The target is a protein from Shewanella, annotated as an antitoxin with an Xre/MbcA/ParS-like toxin-binding domain. The sequence used here may be just one domain of it.

Target sequence: MSTAHTNYQELKNALKCFFSVEEQMYLIPILLSWAGNAEKAMFWFNHQKIPAFGGQTAKLVCENGNQTLFMEYIHSAELGGYA

The site is mostly helical and rich in aromatic side chains. Its helices supply S33, W34, A35, K40, A41, F43, W44, Y73 and A77, while G36, Q48 and Y82 lie in loops. The binder is a 126-residue nanobody, numbered sequentially rather than by an antibody scheme.

Starting design: QVQLQESGGGLVQAGGSLTLSCAVSGLTFSDLSMGWFRQAPGKEREFVAAITSGGGGTYYTDSVKGRFTISRDNAKNTVFLQMNSLKPEDTAVYYCAADWGKHPLFLRNYEFFDYWGQGTQVTVSS

The two are predicted to dock like this:
């Protein structure tokens, strides 16, 4: 009960200031699936440098107003467009 | 009980080769992504290599590309790291890591793995 609900809510709390509800409904399940849990997904979002964005983290990309580029990156990675 | 047990470390001359092995028990090995990390004294544990649960994806840090090869044998519940053309800079404790199958974007940092071996020392003399 608490683990699955907590995982979703943790990601939602982090993403809601950058993404619409519709975008969150896409992002949250996919990041949880890819990372395994919210803690790892949050670590990636906040701390993992992404070469495609010049070493910026996903959080920094979103803070700079580039959420559309981030969504495009996630769509590409879903289709296997990563190194 | 989940157990990851590394073997194959030791002392080797520069230019030499070693094969590390990591046997896994207590988990369904074919569902695991596997990684090798290393830690030199006074440094943070760093990514070396990873292999996806399906075996089709292998990933390496730049400094070992072309010299190291990760592979897995699901029948033996074992992941391997073949290390060729060893350099003194490769001297470190090497750790085997495992986590449930995940997207390759989540394989290059020690924070993404929950299960760890105790480490095996690799020392490369010049």
């Amino acid at each position: 009960m608490s683990t699955a609900h907590t995982n979703y809510q943790e990601l939602k709390n982090a993403l809601k200031c950058f993404f619409s509800v519709e975008e969150q409904m896409y992002l949250i399940p996919i990041l949880l699936s890819w990372a395994g849990n919210a803690e790892k997904a949050m670590f990636w979002f906040n701390h993992q440098k992404i070469p495609a964005f010049g070493g910026q983290t996903a959080k920094l990309v979103c803070e700079n107003g580039n959420q559309t580029l981030f969504m495009e990156y996630i769509h590409s990675a879903e289709l296997g467009g990563y190194a | 009980q989940v157990q990851l047990q590394e073997s194959g470390g030791g002392l080797v001359q520069a230019g030499g080769s070693l094969t590390l092995s990591c046997a896994v028990s207590g988990l369904t090995f074919s569902d695991l992504s596997m990684g090798w990390f290393r830690q030199a004294p006074g440094k943070e544990r760093e990514f070396v290599a990873a292999i996806t649960s399906g075996g089709g994806g292998t990933y390496y840090t730049d400094s070992v590309k072309g010299r190291f090869t990760i592979s897995r044998d699901n029948a033996k519940n074992t992941v391997f790291l073949q290390m060729n053309s060893l350099k003194p800079e490769d001297t470190a404790v090497y750790y085997c890591a495992a986590d449930w199958g995940k997207h390759p974007l989540f394989l290059r940092n020690y924070e993404f793995f929950d299960y760890w071996g105790q480490g095996t020392q690799v020392t490369v003399s010049s």

The nanobody initially meets the target through CDR3, apart from Y59 in CDR2, which rests against the target's Y82 and A83. Every substitution below is in CDR3, and each variant is built on and compared with the template, meaning the best design so far. All structures and binding effects are model predictions, so experiments might show something different.

## Variant 1: D99T

With D99T, the complex is predicted to be more tightly bound. The original aspartate forms a salt bridge with the target's K40, whereas the neutral threonine only grazes the target's A35.

Giving up a salt bridge sounds costly, but the binder's D114 already pairs with K40, and the nearby loop changes too. The binder's K102 gains a backbone-to-backbone hydrogen bond with the target's W34 and no longer holds its positive charge near K40, although N109 loses touch with the target's F43. Threonine may let the loop settle more comfortably. D99T enters the template.

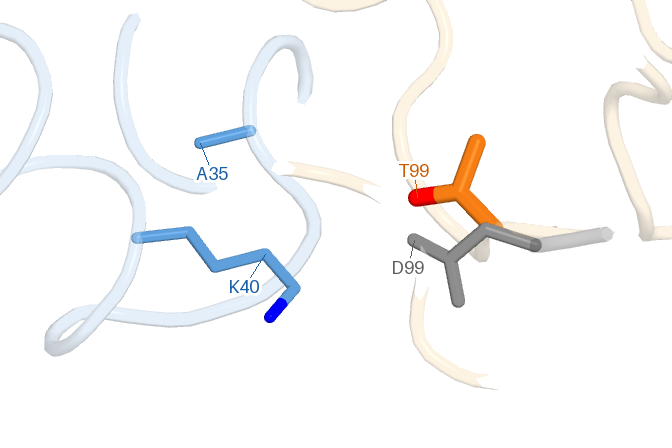
D99T near A35 and K40, with the old side chain in gray, the new one in orange and the target's residues in blue. Here and below, any dashes link polar atoms that lie close in one sampled model; the discussion ignores those that don't recur across predictions.

## Variant 2: F106Y and E111L

Next come F106Y and E111L, and predicted affinity falls sharply. In the template, F106 nestles against the target's W34, A35 and W44, and E111 lies against its F43. The variant cannot be placed reliably on the target, so there are no new contacts to read. A hydroxyl might be unwelcome in the nonpolar surroundings of position 106, but either change could be responsible. Neither is kept.

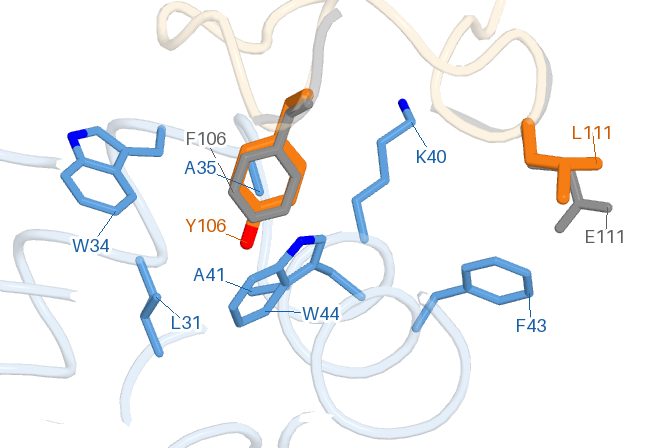
F106Y and E111L with the target's L31, W34, A35, K40, A41, F43 and W44.

## Variant 3: W100Y and R108Y

Following W100Y and R108Y, the target is expected to be bound about as well as by the template. Tryptophan and tyrosine at position 100 both merely brush the target's S33 and G36. R108 has no lasting contact, while Y108 reaches the target's Y82. That extra aromatic contact brings no net gain in this pairing, and the template stays as it is.

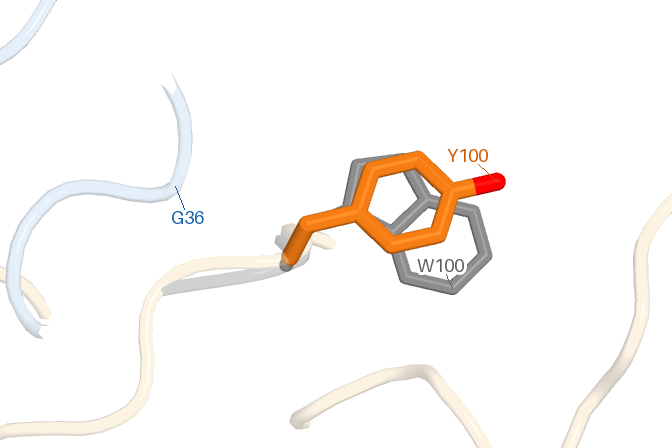
W100Y beside the target's G36.

## Variant 4: T99S and D114L

Introducing T99S and D114L severely impairs predicted binding. T99 has only a glancing contact with the target's A35, but D114 supplies the remaining salt bridge to K40, which leucine cannot form. Leaving that lysine without an acidic partner is a plausible cause, though the variant has no dependable bound structure and the serine may contribute. Both are discarded.

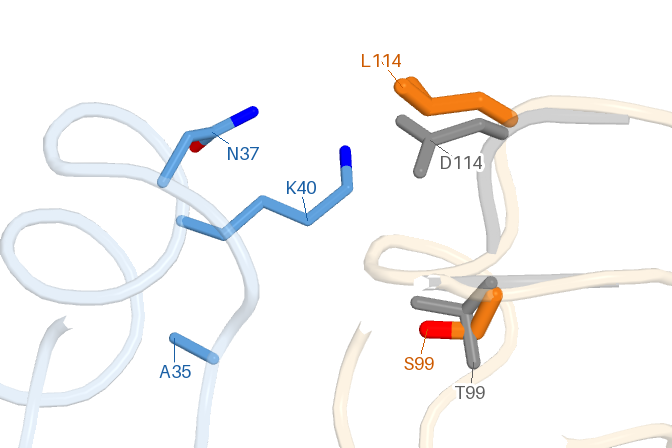
D114L and T99S, laid onto the earlier design's pose, with the target's A35, N37 and K40.

## Variant 5: F106M and F112Y

With F106M and F112Y, the modelled complex is far more loosely bound. Between them, the template's phenylalanines cover the target's W34, A35, K40, F43 and W44. Methionine trades a flat, rigid ring for a flexible chain, and tyrosine adds a polar tip. Either could spoil a close fit, but the variant's position is too uncertain to tell. The template is unchanged.

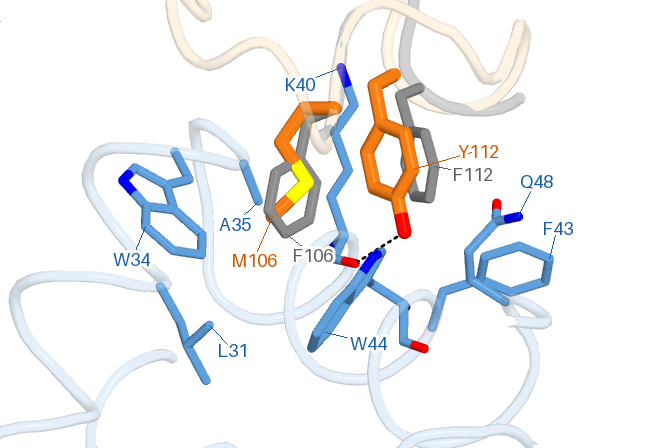
F112Y and F106M with the target's L31, W34, A35, K40, F43, W44 and Q48.

## Variant 6: F106M and F113Y

This time F106M is paired with F113Y, and computed affinity is again much worse, with no trustworthy binding geometry. F113 only skims the target's K40, whereas F106 is well engaged with W34, A35 and W44. Suspicion falls on F106M, which this variant shares with the last, although it is not tested alone. Neither change carries forward.

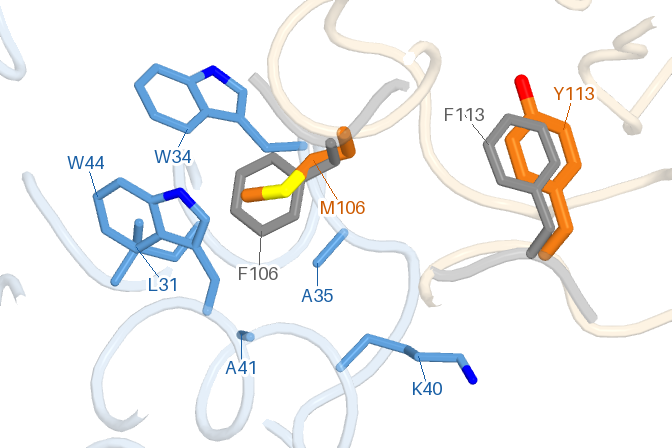
F106M and F113Y with the target's L31, W34, A35, K40, A41 and W44.

## Variant 7: G101S and R108Y

After G101S and R108Y, the target is predicted to be bound better than by the template. G101 makes only faint contact along the target's S33 to G36. Serine sits against A35 and hydrogen-bonds to its backbone, a job that suits a small polar residue. Y108 again reaches the target's Y82, which arginine does not, and the binder's T99 now hydrogen-bonds to K40.

Since R108Y brought no net gain in variant 3, serine is the likelier contributor, but this pair does not isolate it. Both join the template.

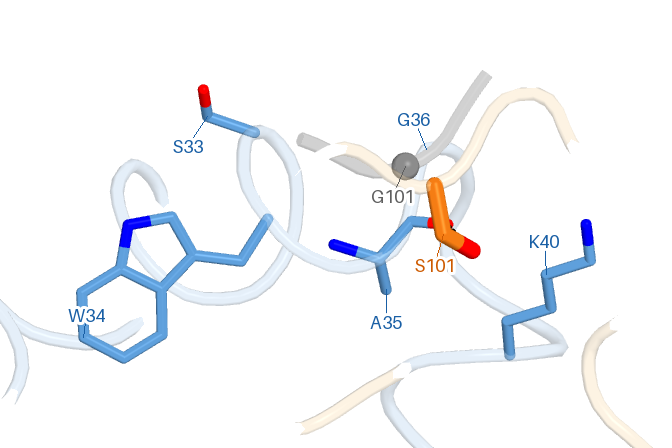
G101S with the target's S33, W34, A35, G36 and K40.

## Variant 8: W100Y and E111I

Adding W100Y and E111I improves predicted binding. Position 100 stays peripheral: tryptophan brushes the target's G36 and K40, and tyrosine brushes those and A35. At 111, both the old and new residues lean on the target's F43.

The contacts change too little to explain the gain. A hydrophobic isoleucine may be a better neighbor for a phenyl ring than a charged glutamate, but the credit belongs to the pair. Both are carried forward.

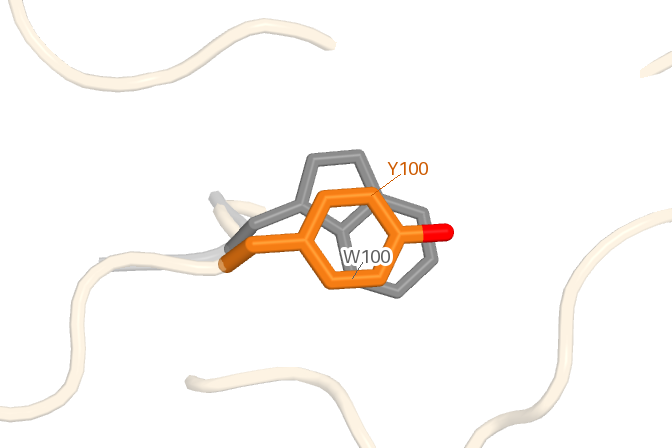
W100Y, with no target residue close enough to be drawn.

## Variant 9: T99D and F112D

With T99D and F112D, the complex is expected to be much more loosely bound. D99 replaces threonine's hydrogen bond to the target's K40 with a salt bridge. D112 keeps the backbone hydrogen bond to K40 but loses the ring's packing against K40, F43 and W44.

The binder's S101 also lets go of the target's A35, and K102 loses its backbone bond to W34, while N109 picks up contact with F43. Extra negative charge near the lysine apparently cannot make up for these losses. The template stands.

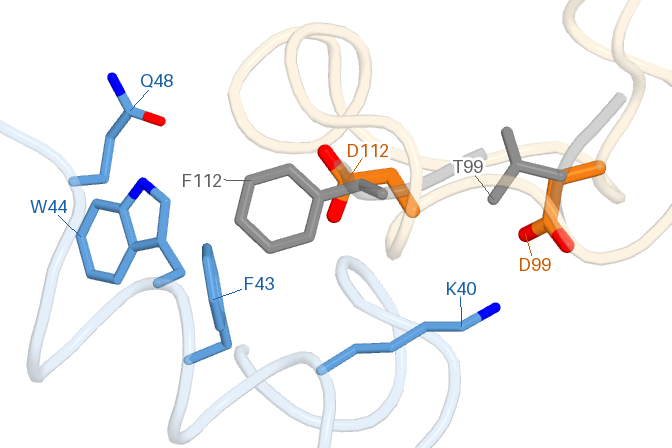
F112D and T99D with the target's K40, F43, W44 and Q48.

## Variant 10: N109K and D114M

The next pair is N109K and D114M, and modelled affinity drops steeply. In the template, N109 hydrogen-bonds to the target's Q48 and D114 pairs with its K40. The variant has no convincing placement. As in variant 4, a nonpolar residue replaces the lysine's acidic partner, which suggests that the salt bridge matters, though the added positive charge at 109 could also hurt. Both are dropped.

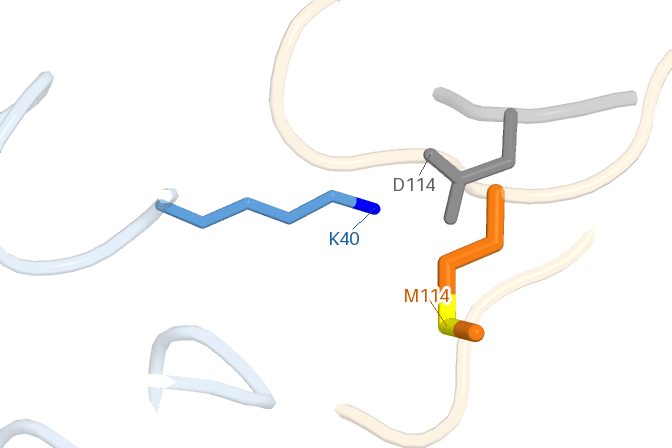
D114M beside the target's K40.

## Variant 11: S101F and F112Y

Following S101F and F112Y, the target is predicted to be bound far worse than by the template. Phenylalanine at 101 lacks a hydroxyl and needs much more room than the serine tucked against the target's A35. Tyrosine at 112 lengthens a ring already lying against K40, F43 and W44. Crowding at either spot is conceivable, but no reliable structure emerges to check, and neither is kept.

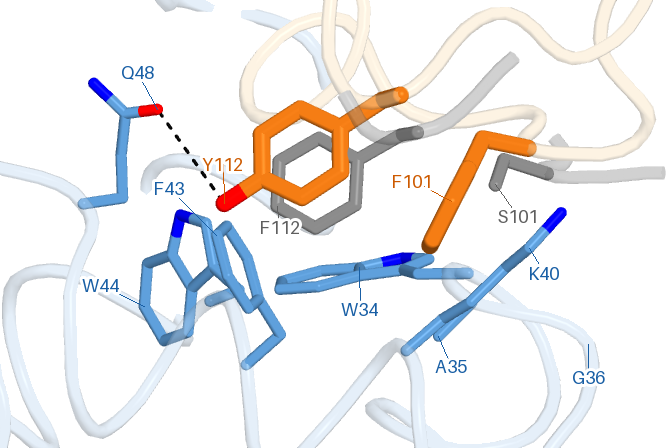
F112Y and S101F with the target's W34, A35, G36, K40, F43, W44 and Q48.

## Variant 12: Y100L and F106Y

Together, Y100L and F106Y greatly weaken predicted binding. L100 gives up tyrosine's light contacts with the target's A35, G36 and K40. Y106 still meets W34, A35 and W44, but loses phenylalanine's contact with A41. The hydroxyl may keep the ring from seating fully, which would fit variant 2, although the leucine's share is unknown. The template keeps Y100 and F106.

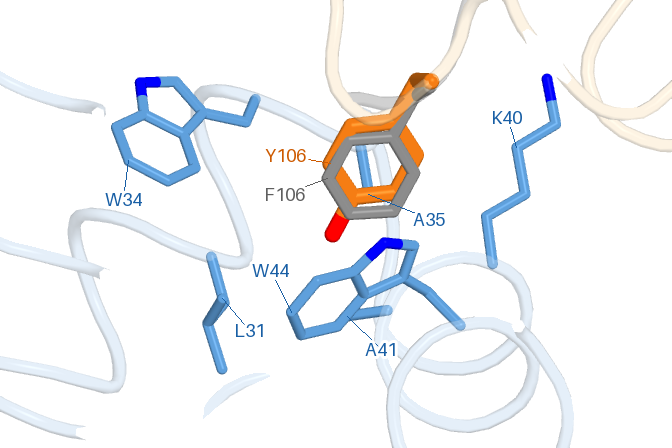
F106Y with the target's L31, W34, A35, K40, A41 and W44.

## Variant 13: Y108T

With Y108T, the modelled complex is about as tightly bound as before. Tyrosine rests on the target's Y82, while threonine has no persistent contact. Because this is a single substitution, it indicates that the aromatic contact is dispensable here, and it strengthens the case for serine in variant 7. With nothing gained, Y108 stays.

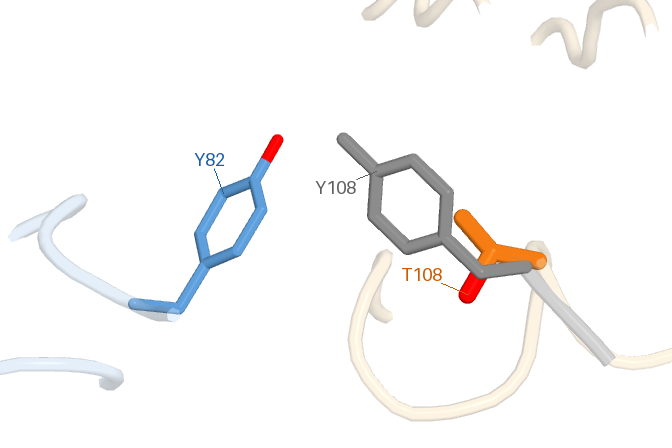
Y108T beside the target's Y82.

## Variant 14: L105D and Y108G

For L105D with Y108G, computed affinity is far lower. L105 fits among the target's W34, Y73 and Y82. Aspartate touches W44 and Y73 and hydrogen-bonds to the latter, but leaves W34 and Y82. G108 also loses Y82. Elsewhere in the binder, H103 loses its hydrogen bond to the target's A77 backbone and F106 loses A41, while F112 gains contact with Q48.

Placing a charge among aromatic rings probably costs more than the new hydrogen bond returns, though glycine could also loosen the loop. Neither substitution is adopted.

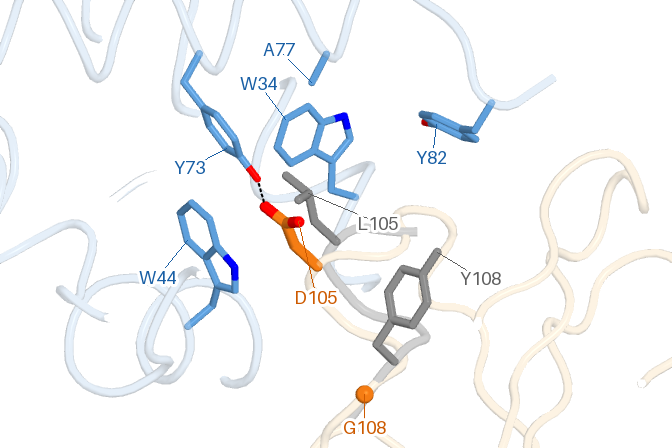
L105D and Y108G with the target's W34, W44, Y73, A77 and Y82.

## Variant 15: T99Q and L105M

After T99Q and L105M, the target is expected to be bound much less well than by the template. M105 keeps leucine's contacts with the target's W34, Y73 and Y82 and adds W44. Q99, however, loses threonine's hydrogen bond to K40 and finds no stable partner.

As in variant 9, the binder's S101 comes away from A35 and K102 loses its backbone bond to W34. Both variants replace T99, hinting that threonine supports this stretch of loop, although methionine is not cleared. Both changes are set aside.

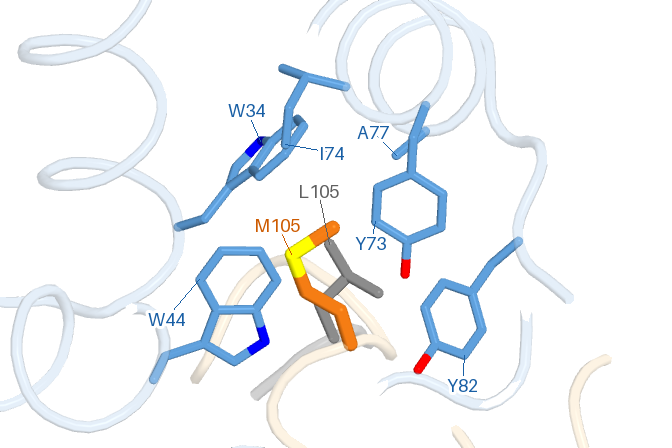
L105M with the target's W34, W44, Y73, I74, A77 and Y82.

## Variant 16: F106V

On its own, F106V drastically impairs predicted binding, and the nanobody no longer has a well-defined position on the target. Phenylalanine spans the target's W34, A35, A41 and W44. Valine is hydrophobic too, but probably too short to fill that space. This result ties a large loss directly to position 106, and F106 remains.

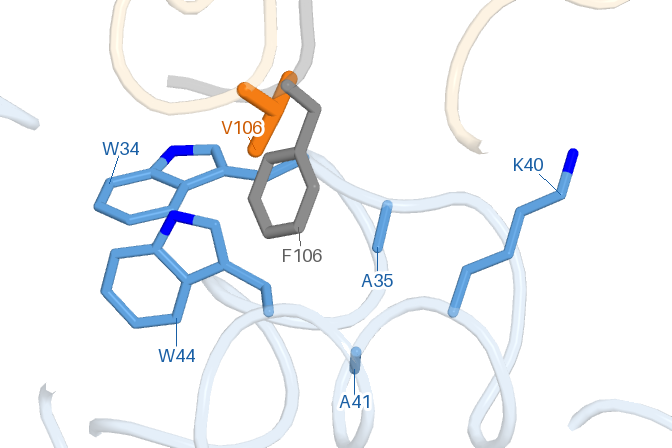
F106V with the target's W34, A35, K40, A41 and W44.

## Variant 17: T99D

With T99D alone, the complex is predicted to be far more loosely bound. The hydrogen bond to the target's K40 becomes a salt bridge, and the binder's S101 no longer sits snugly against A35. These modest changes do not fully explain so large a drop, though a second carboxylate near K40 may disturb the loop.

The result agrees with variant 1, and it means F112D need not account for the loss in variant 9. T99 stays.

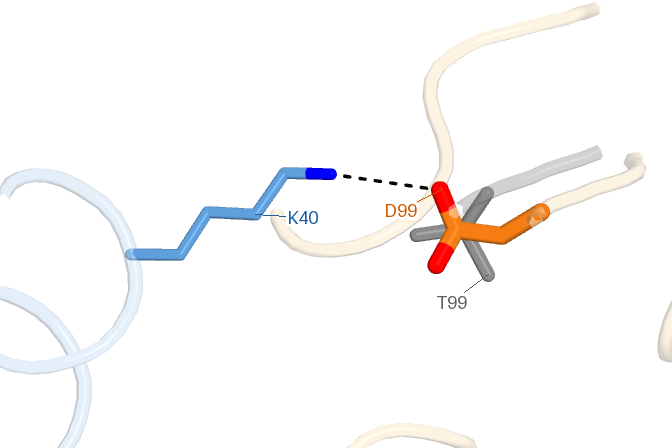
T99D beside the target's K40.

## What the predictions favor

The best design is variant 8, which carries D99T, W100Y, G101S, R108Y and E111I. It is predicted to bind far better than the starting nanobody, with a confidently modelled interface.

Final design: QVQLQESGGGLVQAGGSLTLSCAVSGLTFSDLSMGWFRQAPGKEREFVAAITSGGGGTYYTDSVKGRFTISRDNAKNTVFLQMNSLKPEDTAVYYCAATYSKHPLFLYNYIFFDYWGQGTQVTVSS

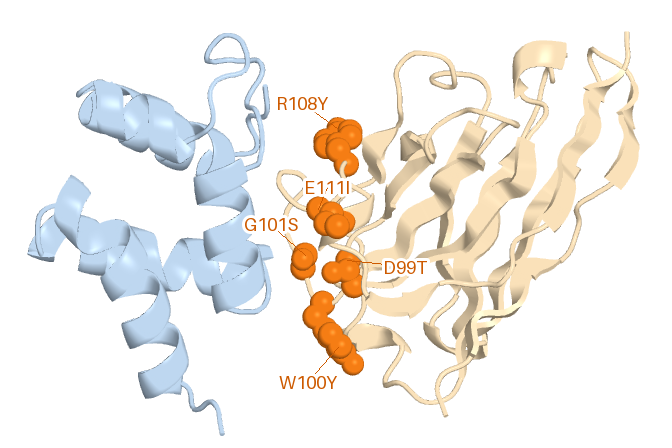
The final complex, with the target in pale blue, the binder in pale orange and side chains that differ from the start as orange spheres.

The predictions favor a hydrophobic CDR3 surface over the target's aromatic patch. The clearest requirement is phenylalanine at binder position 106, against W34, A35, A41 and W44. Paired substitutions also argue for keeping L105 among W34, Y73 and Y82, and F112 against K40, F43 and W44. Isoleucine at 111 appears to suit F43.

Around that core, the favored design uses small polar side chains: threonine at 99 bonding to the target's K40, and serine at 101 bonding to the A35 backbone. D114 provides the lysine's acidic partner. The binder's K102 and H103 bond to the backbone of W34 and A77, and N109 bonds to Q48, though none is tested alone. Position 108 accepts tyrosine or threonine, and the lightly engaged position 100 appears to accept either tryptophan or tyrosine.

Above all, the predictions argue against shrinking F106 or putting aspartate at 99, despite the salt bridge it offers. Less directly, they discourage adding hydroxyls or charges to the hydrophobic core, placing bulk at 101, and removing the acid at 114.